# Residue replacements in a nanobody against an archaeal PadR regulator

The target is a PadR family transcriptional regulator from Archaea.

Target sequence: MLCVSAICMCGHGHGPCHYPAVGLVQLLILRVLHERPSHGYQIMDELEKMTSMKYIPEAGAVYTILRRMEERGLVTSEWKKKQSGADRRVYTLTEAGVEALKEGLKAVKTRTELMDSLVQFYDAHFAEKEEGGDA

Starting nanobody, with both chains numbered sequentially rather than by an antibody scheme: EVQLVESGGGLVQPGGSLRLSCVGSGRTSDILSTGWYRQAPGQEPEFLARIFRSGSAFYADSVKGRFTISRDLAKSTVYLQMDYLKPEDTAVYYCNALMFGFENDAWGQGTQVTVSS

Folding the sequences together gives this model.
């Protein structure tokens, strides 16, 4: 799971930070496609909104992820002819892709519940020690 | 980590059947789904079928009706039953596990399937 191994949040106040786990980005892409078929830069725009501009893979990385998703049977793609200008490759979530999103989110939910229980333990056993000034 | 080992490949005549097995070991509880791919020489890998933890199975159009994916959870094994085999099914068949977190997939070493008279 993404948050336990230290720098999952790139908010520590230092320069470079690790990207979110690749699997998290893939789940976010599946979410975008669950809403509607999309081409690559629409997906990137939605990722920026979802992460509040924290970290977005480079365009090449997004297309690599999409290609692998298609190889896995999670998405399909086709060129859509535009009235003018260049054709765009549009990605559509398959039924297997919907199942992958659902199963991935179930796993996230379970891990989030575990993390919440750890936070509750911290609150119950250690939060008063950190109040320093109130005692 | 997860390790996958395929078996069951071989030579079969057109119209015949073959059953491939994929045995998983290691942290198999992190597997979201297990699937089968094939690759013929000089071609890109082709997705065939995938079964999720829920038991839901999905198939490429090219193999629907002829291939069936199934699993035995107690043995940590996923099967691909291939019926009505054709020469164009000749390829190396690979087992693949999609992991929670969508990190690097686990892949088996591949097993050769040859369909010829």
């Amino acid at each position: 799971m993404l948050c336990v191994s230290a720098i999952c949040m790139c908010g520590h106040g230092h320069g470079p930070c690790h990207y979110p786990a690749v699997g998290l980005v893939q789940l976010l892409i599946l979410r975008v496609l669950h809403e509607r078929p999309s081409h690559g830069y629409q997906i990137m725009d939605e990722l920026e909104k979802m992460t509040s501009m924290k970290y977005i893979p480079e365009a090449g990385a997004v297309y690599t992820i999409l290609r692998r998703m298609e190889e896995r049977g999670l998405v399909t793609s086709e060129w859509k002819k535009k009235q003018s200008g260049a054709d765009r490759r549009v990605y559509t979530l398959t039924e297997a892709g919907v199942e992958a999103l659902k199963e991935g989110l179930k796993a996230v939910k379970t891990r989030t519940e575990l993390m919440d229980s750890l936070v509750q333990f911290y609150d119950a056993h250690f939060a008063e020690k950190e109040e320093g000034g109130d005692a | 980590e997860v390790q996958l080992v395929e078996s069951g490949g071989g030579l079969v005549q057109p119209g015949g059947s073959l059953r491939l097995s994929c045995v998983g070991s290691g942290r198999t509880s992190d597997i979201l789904s297990t699937g089968w791919y094939r690759q013929a020489p000089g071609q890109e890998p082709e997705f065939l079928a995938r079964i999720f933890r829920s038991g839901s199975a999905f198939y490429a159009d090219s193999v629907k009706g002829r291939f069936t994916i199934s699993r035995d959870l107690a043995k940590s094994t996923v099967y691909l039953q291939m019926d009505y085999l054709k020469p164009e099914d000749t390829a190396v068949y690979y087992c693949n596990a999609l992991m929670f977190g969508f990190e690097n997939d686990a892949w088996g070493q591949g097993t050769q399937v040859t369909v010829s008279s």

Every structure and binding effect described here is computed, not measured.

## D30W

D30W is predicted to impair binding relative to the starting design, which serves as the reference until a variant beats it. Asp30, in CDR1 of the nanobody, forms a salt bridge with target Arg111. Tryptophan has no charge to offer that arginine, which may explain the result, although the variant cannot be placed reliably on the target.

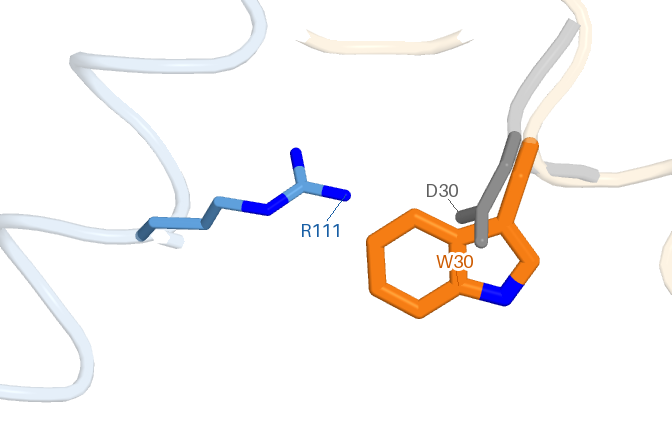
D30W beside target Arg111, with the old side chain in gray, the new one in orange and the target in blue. Each close-up shows one of several predicted models, with close polar atoms joined by dashes; the discussion ignores those that don't recur across predictions.

## R53Y/S54H/F58K/F100M

This variant comes out behind in the prediction. In the reference's CDR2, Arg53 only grazes target Glu103, Ser54 hydrogen-bonds to target Glu99, and Phe58 lies against target Glu95, Ala96 and Glu99. Phe100 in CDR3 covers target Ala107, Val108 and Arg111. Trading both phenyl rings for flexible chains could loosen the fit, but the new contacts are uncertain.

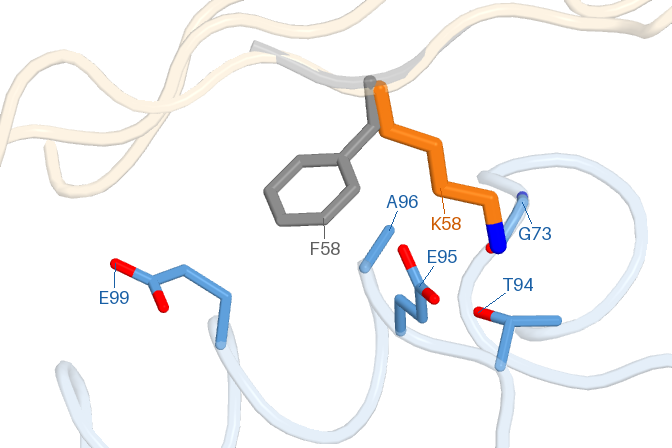
F58K with target Glu95, Ala96 and Glu99.

## R50G/F100L/F102P/D105S

Together, these replacements are expected to reduce affinity. The reference holds target Arg72 through a hydrogen bond from Arg50 to its backbone and a salt bridge from Asp105. Binder Phe102 rests on target Gln26, Leu27 and Leu30, with a backbone hydrogen bond to Gln26. No dependable pose emerges, but glycine and serine probably give up the hold on Arg72, while CDR3 loses aromatic surface and gains a restrictive proline.

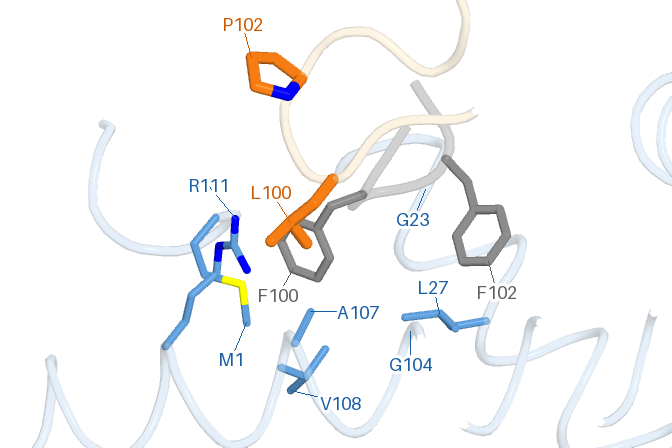
F102P and F100L near target Leu27, Ala107, Val108 and Arg111.

## R50K/F52L/L98Y/G101L

By the score, this combination is inferior. Binder Arg50 and Leu98 originally contact target Arg72, while Phe52 sits on the target helix at Ala96, Glu99, Ala100 and Glu103. Binder Gly101 pairs backbone to backbone with target Gly23. The changes in size could disturb any of these, and without a trustworthy complex the cause stays open.

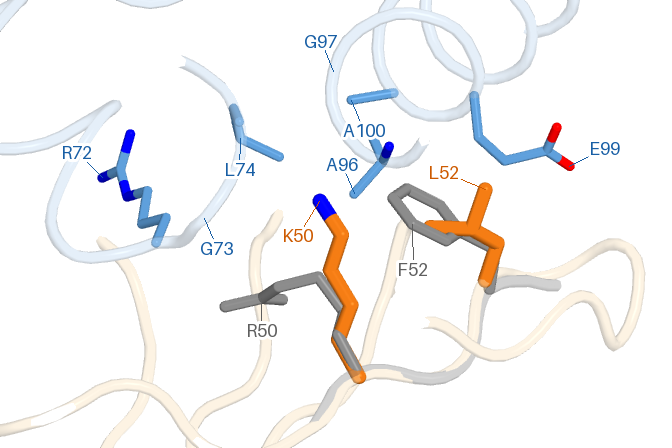
F52L and R50K with target Arg72, Ala96, Glu99 and Ala100.

## F58I

On its own, F58I is predicted to impair binding. The binder's Phe58 ring lies across target Glu95, Ala96 and Glu99, where the small alanine plausibly leaves room for a flat face. Isoleucine's position is unresolved, but the result suggests that hydrophobicity alone is not enough here.

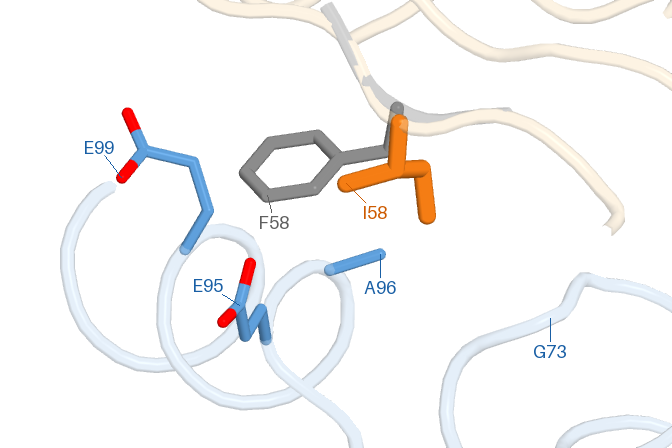
F58I beside target Glu95, Ala96 and Glu99.

## F52W

The prediction puts F52W behind the reference. Binder Phe52 fits against target Ala96 and Ala100, flanked by Glu99 and Glu103. Tryptophan is also aromatic but may be too large for that spot, an inference with no reliable new pose to support it.

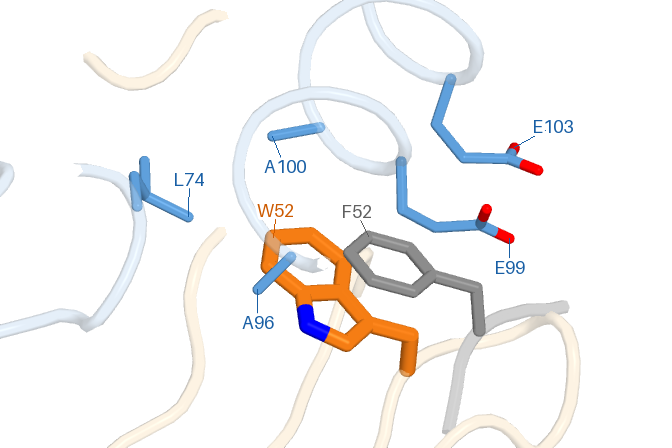
F52W among target Leu74, Ala96, Glu99, Ala100 and Glu103.

## L98P

Reduced affinity is expected from L98P. Leu98, at the base of CDR3, leans on target Arg72. Proline shortens the side chain's reach and removes a backbone NH, so it could both lose that contact and distort the loop. Where this variant would sit is unclear.

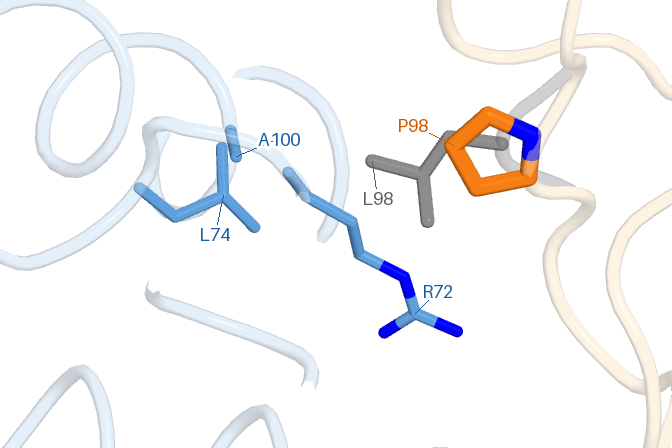
L98P with target Arg72, Leu74 and Ala100.

## F58N

F58N is inferior by the score. A small polar amide replaces the ring that covers target Glu95, Ala96 and Glu99, and no convincing arrangement results. Since isoleucine also falls behind, the ring's breadth and shape probably matter.

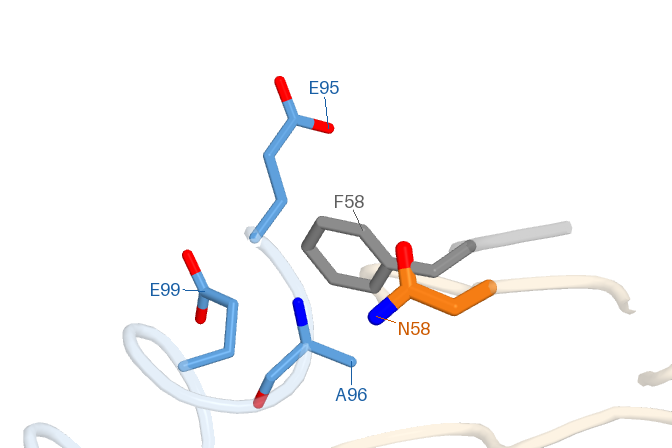
F58N next to target Glu95, Ala96 and Glu99.

## F52V/F58W/L98F/F102L

This set is predicted to impair binding. It keeps all the positions hydrophobic but resizes the binder's contacts with the target helix around Ala96, with Arg72, and with the patch around Leu27. The modelled complex is too uncertain to show what replaces them, and no single replacement can be blamed.

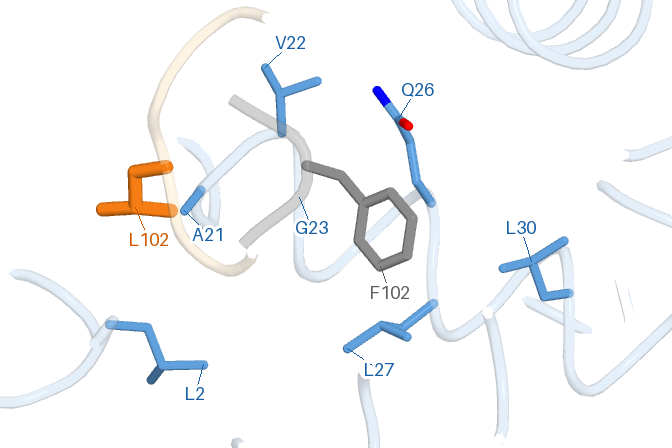
F102L near target Gln26, Leu27 and Leu30.

## L32I/F52Y/F100L/G101R

Here the variant comes out behind in the prediction. Leu32 in CDR1 originally touches target Glu103 and Gly104, along the same helix that binder Phe52 and Phe100 cover. Reshaping all three may spoil that fit, and arginine could strain the loop where binder Gly101 meets target Gly23. No firm pose distinguishes these possibilities.

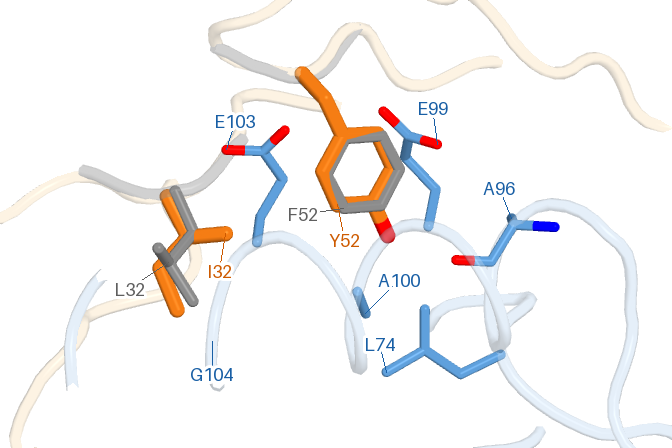
F52Y and L32I with target Ala96, Ala100, Glu103 and Gly104.

## T28I/F100Y/G101N/F102L

These replacements are predicted to improve binding greatly, and all four carry forward into the new reference.

CDR3 rearranges its contacts. Where Phe100 covers target Ala107, Val108 and Arg111, Tyr100 lies against Pro20, Glu103 and Ala107. Binder Gly101's backbone hydrogen bond with target Gly23 gives way to one between Asn101 and target Ala21, with added packing against Ala21 and Val22. Binder Leu102 keeps target Gln26 and Leu27, gives up Leu30, and moves its backbone hydrogen bond from Gln26 to Arg72.

In CDR1, Leu32 gains contact with target Ala100, while position 28 has no consistent contact before or after. A closer fit to the target's Pro20 to Val22 loop may explain the gain, but the credit belongs to the whole set.

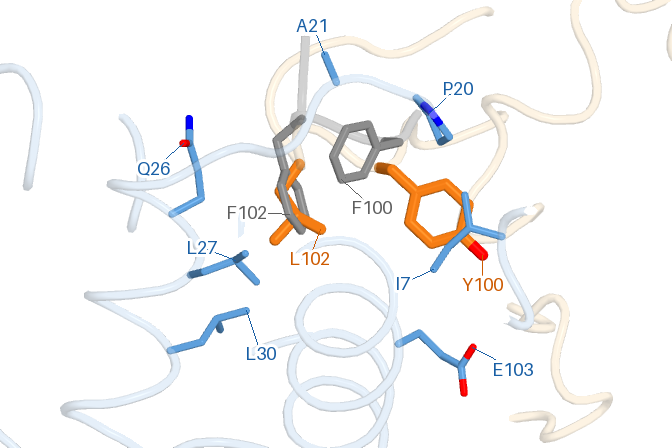
F102L and F100Y with target Pro20, Gln26, Leu27, Leu30 and Glu103.

## Y100G

Y100G falls far behind the new reference in the prediction. Glycine keeps none of the tyrosine's contacts with target Pro20, Glu103 and Ala107. The nanobody also shifts, so its Leu32 leaves target Ala100 and its Asn101 loses the backbone bond to target Ala21. The ring appears to bridge the target's loop and helix, steadying nearby contacts.

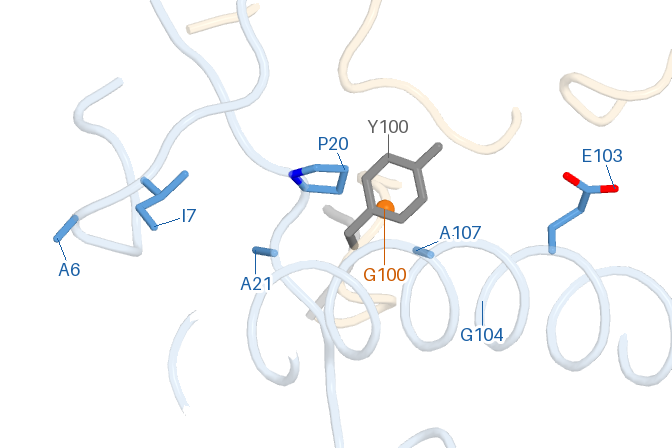
Y100G beside target Pro20, Ala21, Glu103 and Ala107.

## S56D/F58I/Y100D/D105G

Affinity is expected to drop sharply with this combination. In the reference, binder Ser56 hydrogen-bonds to target Glu99 and Tyr100 touches target Glu103, so both new aspartates risk repulsion. The binder also loses its Phe58 ring and the Asp105 salt bridge to target Arg72. Any of these could contribute, and the variant has no well-defined placement.

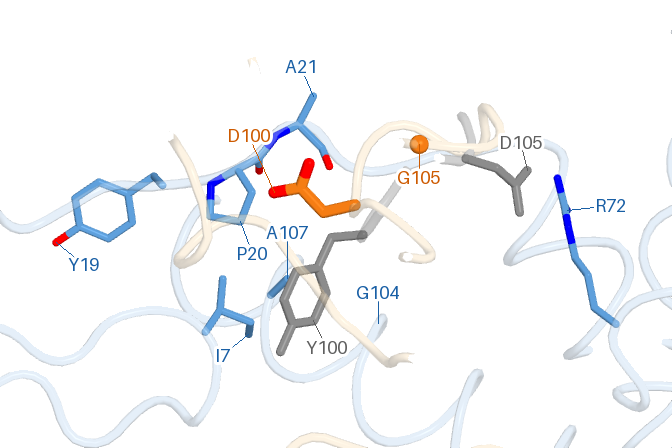
Y100D and D105G with target Pro20, Arg72 and Ala107.

## L32I/F52M/F58Y/L102I

This variant is far inferior by the score. The reference's Leu32, Phe52 and Phe58 line the target helix from Glu95 to Glu103, and its Leu102 meets target Gln26, Leu27 and Arg72. The new contacts cannot be read with confidence, but several seemingly conservative changes in branching and shape may add up to a poor fit.

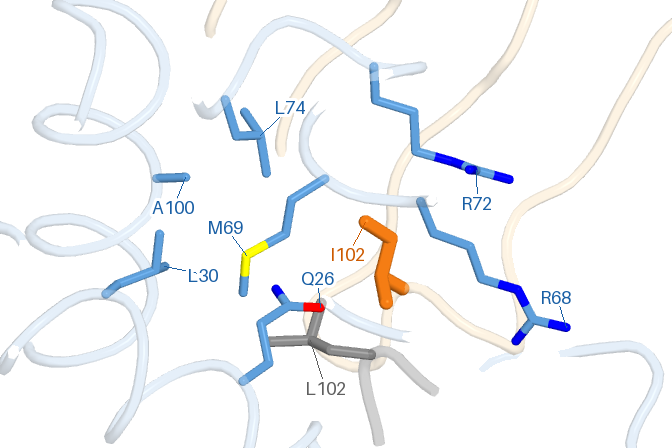
L102I among target Gln26, Leu30, Arg72 and Leu74.

## S29G/S54H/Y100L/N101E

The prediction has these replacements strongly impairing binding. Binder Ser29 only brushes target His18 and Pro20, whereas Ser54 bonds to target Glu99, and Tyr100 and Asn101 hold the target's Pro20 to Val22 loop. Disturbing that hold is a plausible cause, though the modelled arrangement is too doubtful to confirm it.

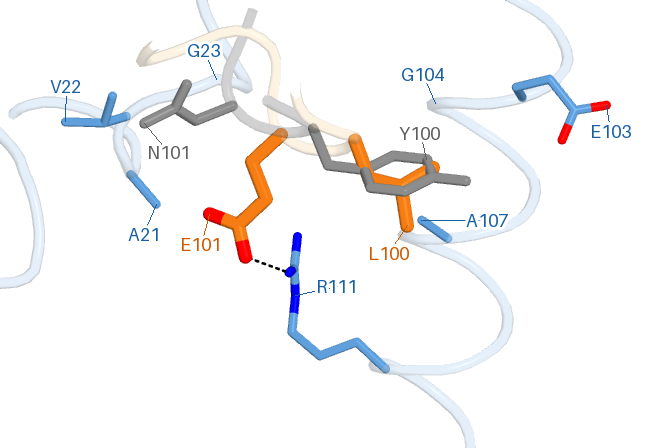
Y100L and N101E near target Ala21, Val22, Glu103 and Ala107.

## S54K

S54K comes out behind in the prediction. Binder Ser54 hydrogen-bonds to target Glu99, which might seem a good partner for lysine. Instead, the bond is lost and Lys54 sits near target Lys106, where like charges probably repel.

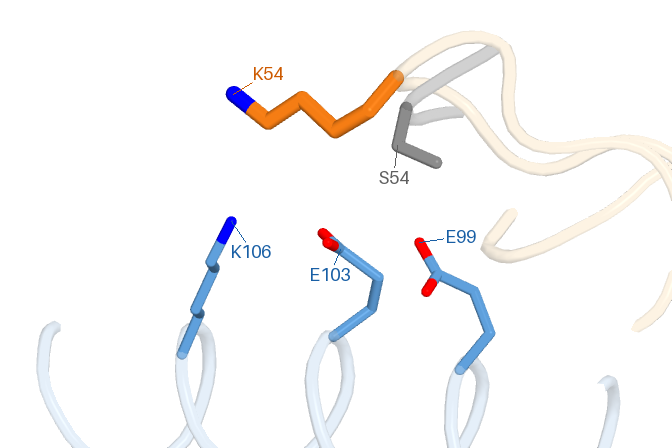
S54K with target Glu99, Glu103 and Lys106.

## L32F

L32F is expected to enhance affinity and joins the reference. Binder Phe32 retains leucine's contacts with target Ala100 and Glu103 and also reaches Gly104. Alanine and glycine leave a shallow patch on the helix that probably suits a flat ring. Elsewhere, binder Tyr100 gains a backbone hydrogen bond with target Gly23, while binder Tyr37 and Asn101 lose their bonds to the backbones of target Glu71 and Ala21, respectively.

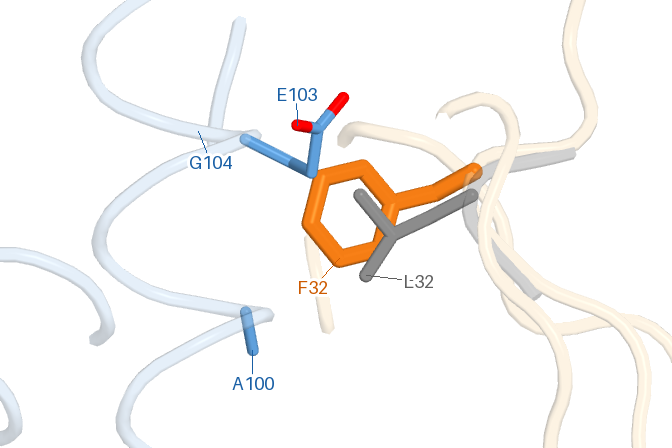
L32F against target Ala100, Glu103 and Gly104.

## What this target wants from a binder

The best design overall carries T28I/L32F/F100Y/G101N/F102L. It is far ahead of the start in the prediction, with moderate confidence in its modelled interface.

Final sequence: EVQLVESGGGLVQPGGSLRLSCVGSGRISDIFSTGWYRQAPGQEPEFLARIFRSGSAFYADSVKGRFTISRDLAKSTVYLQMDYLKPEDTAVYYCNALMYNLENDAWGQGTQVTVSS

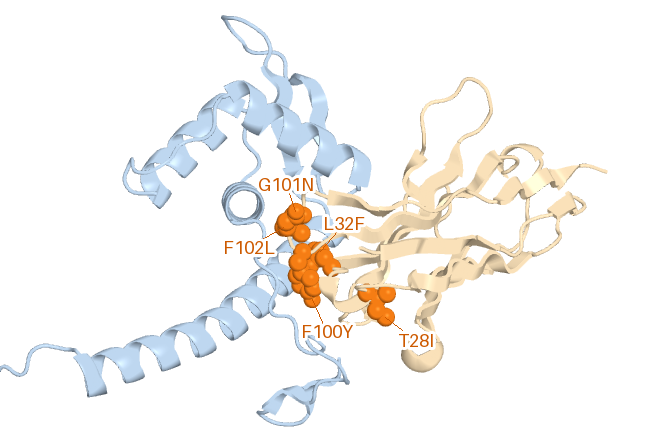
The final complex, with the target in pale blue, the nanobody in pale orange and the replaced side chains as orange spheres.

The predictions favor phenylalanines at binder positions 32, 52 and 58, covering the target helix around Ala96, Ala100 and Gly104, with serines at 54 and 56 bonding to target Glu99. In CDR3 they favor Tyr100, Asn101 and Leu102 as a set, with the tyrosine spanning target Pro20 and Ala107. The best model also surrounds target Arg72 with binder Phe47, Arg50, Leu98, the Asp105 salt bridge and the backbones of binder Leu102 and Glu103.

On the binder, the predictions argue against removing the ring at 58 or 100, tryptophan at 30 or 52, proline at 98 and lysine at 54. Acidic side chains facing the target's glutamates also look unfavorable, although that evidence comes only from combined replacements.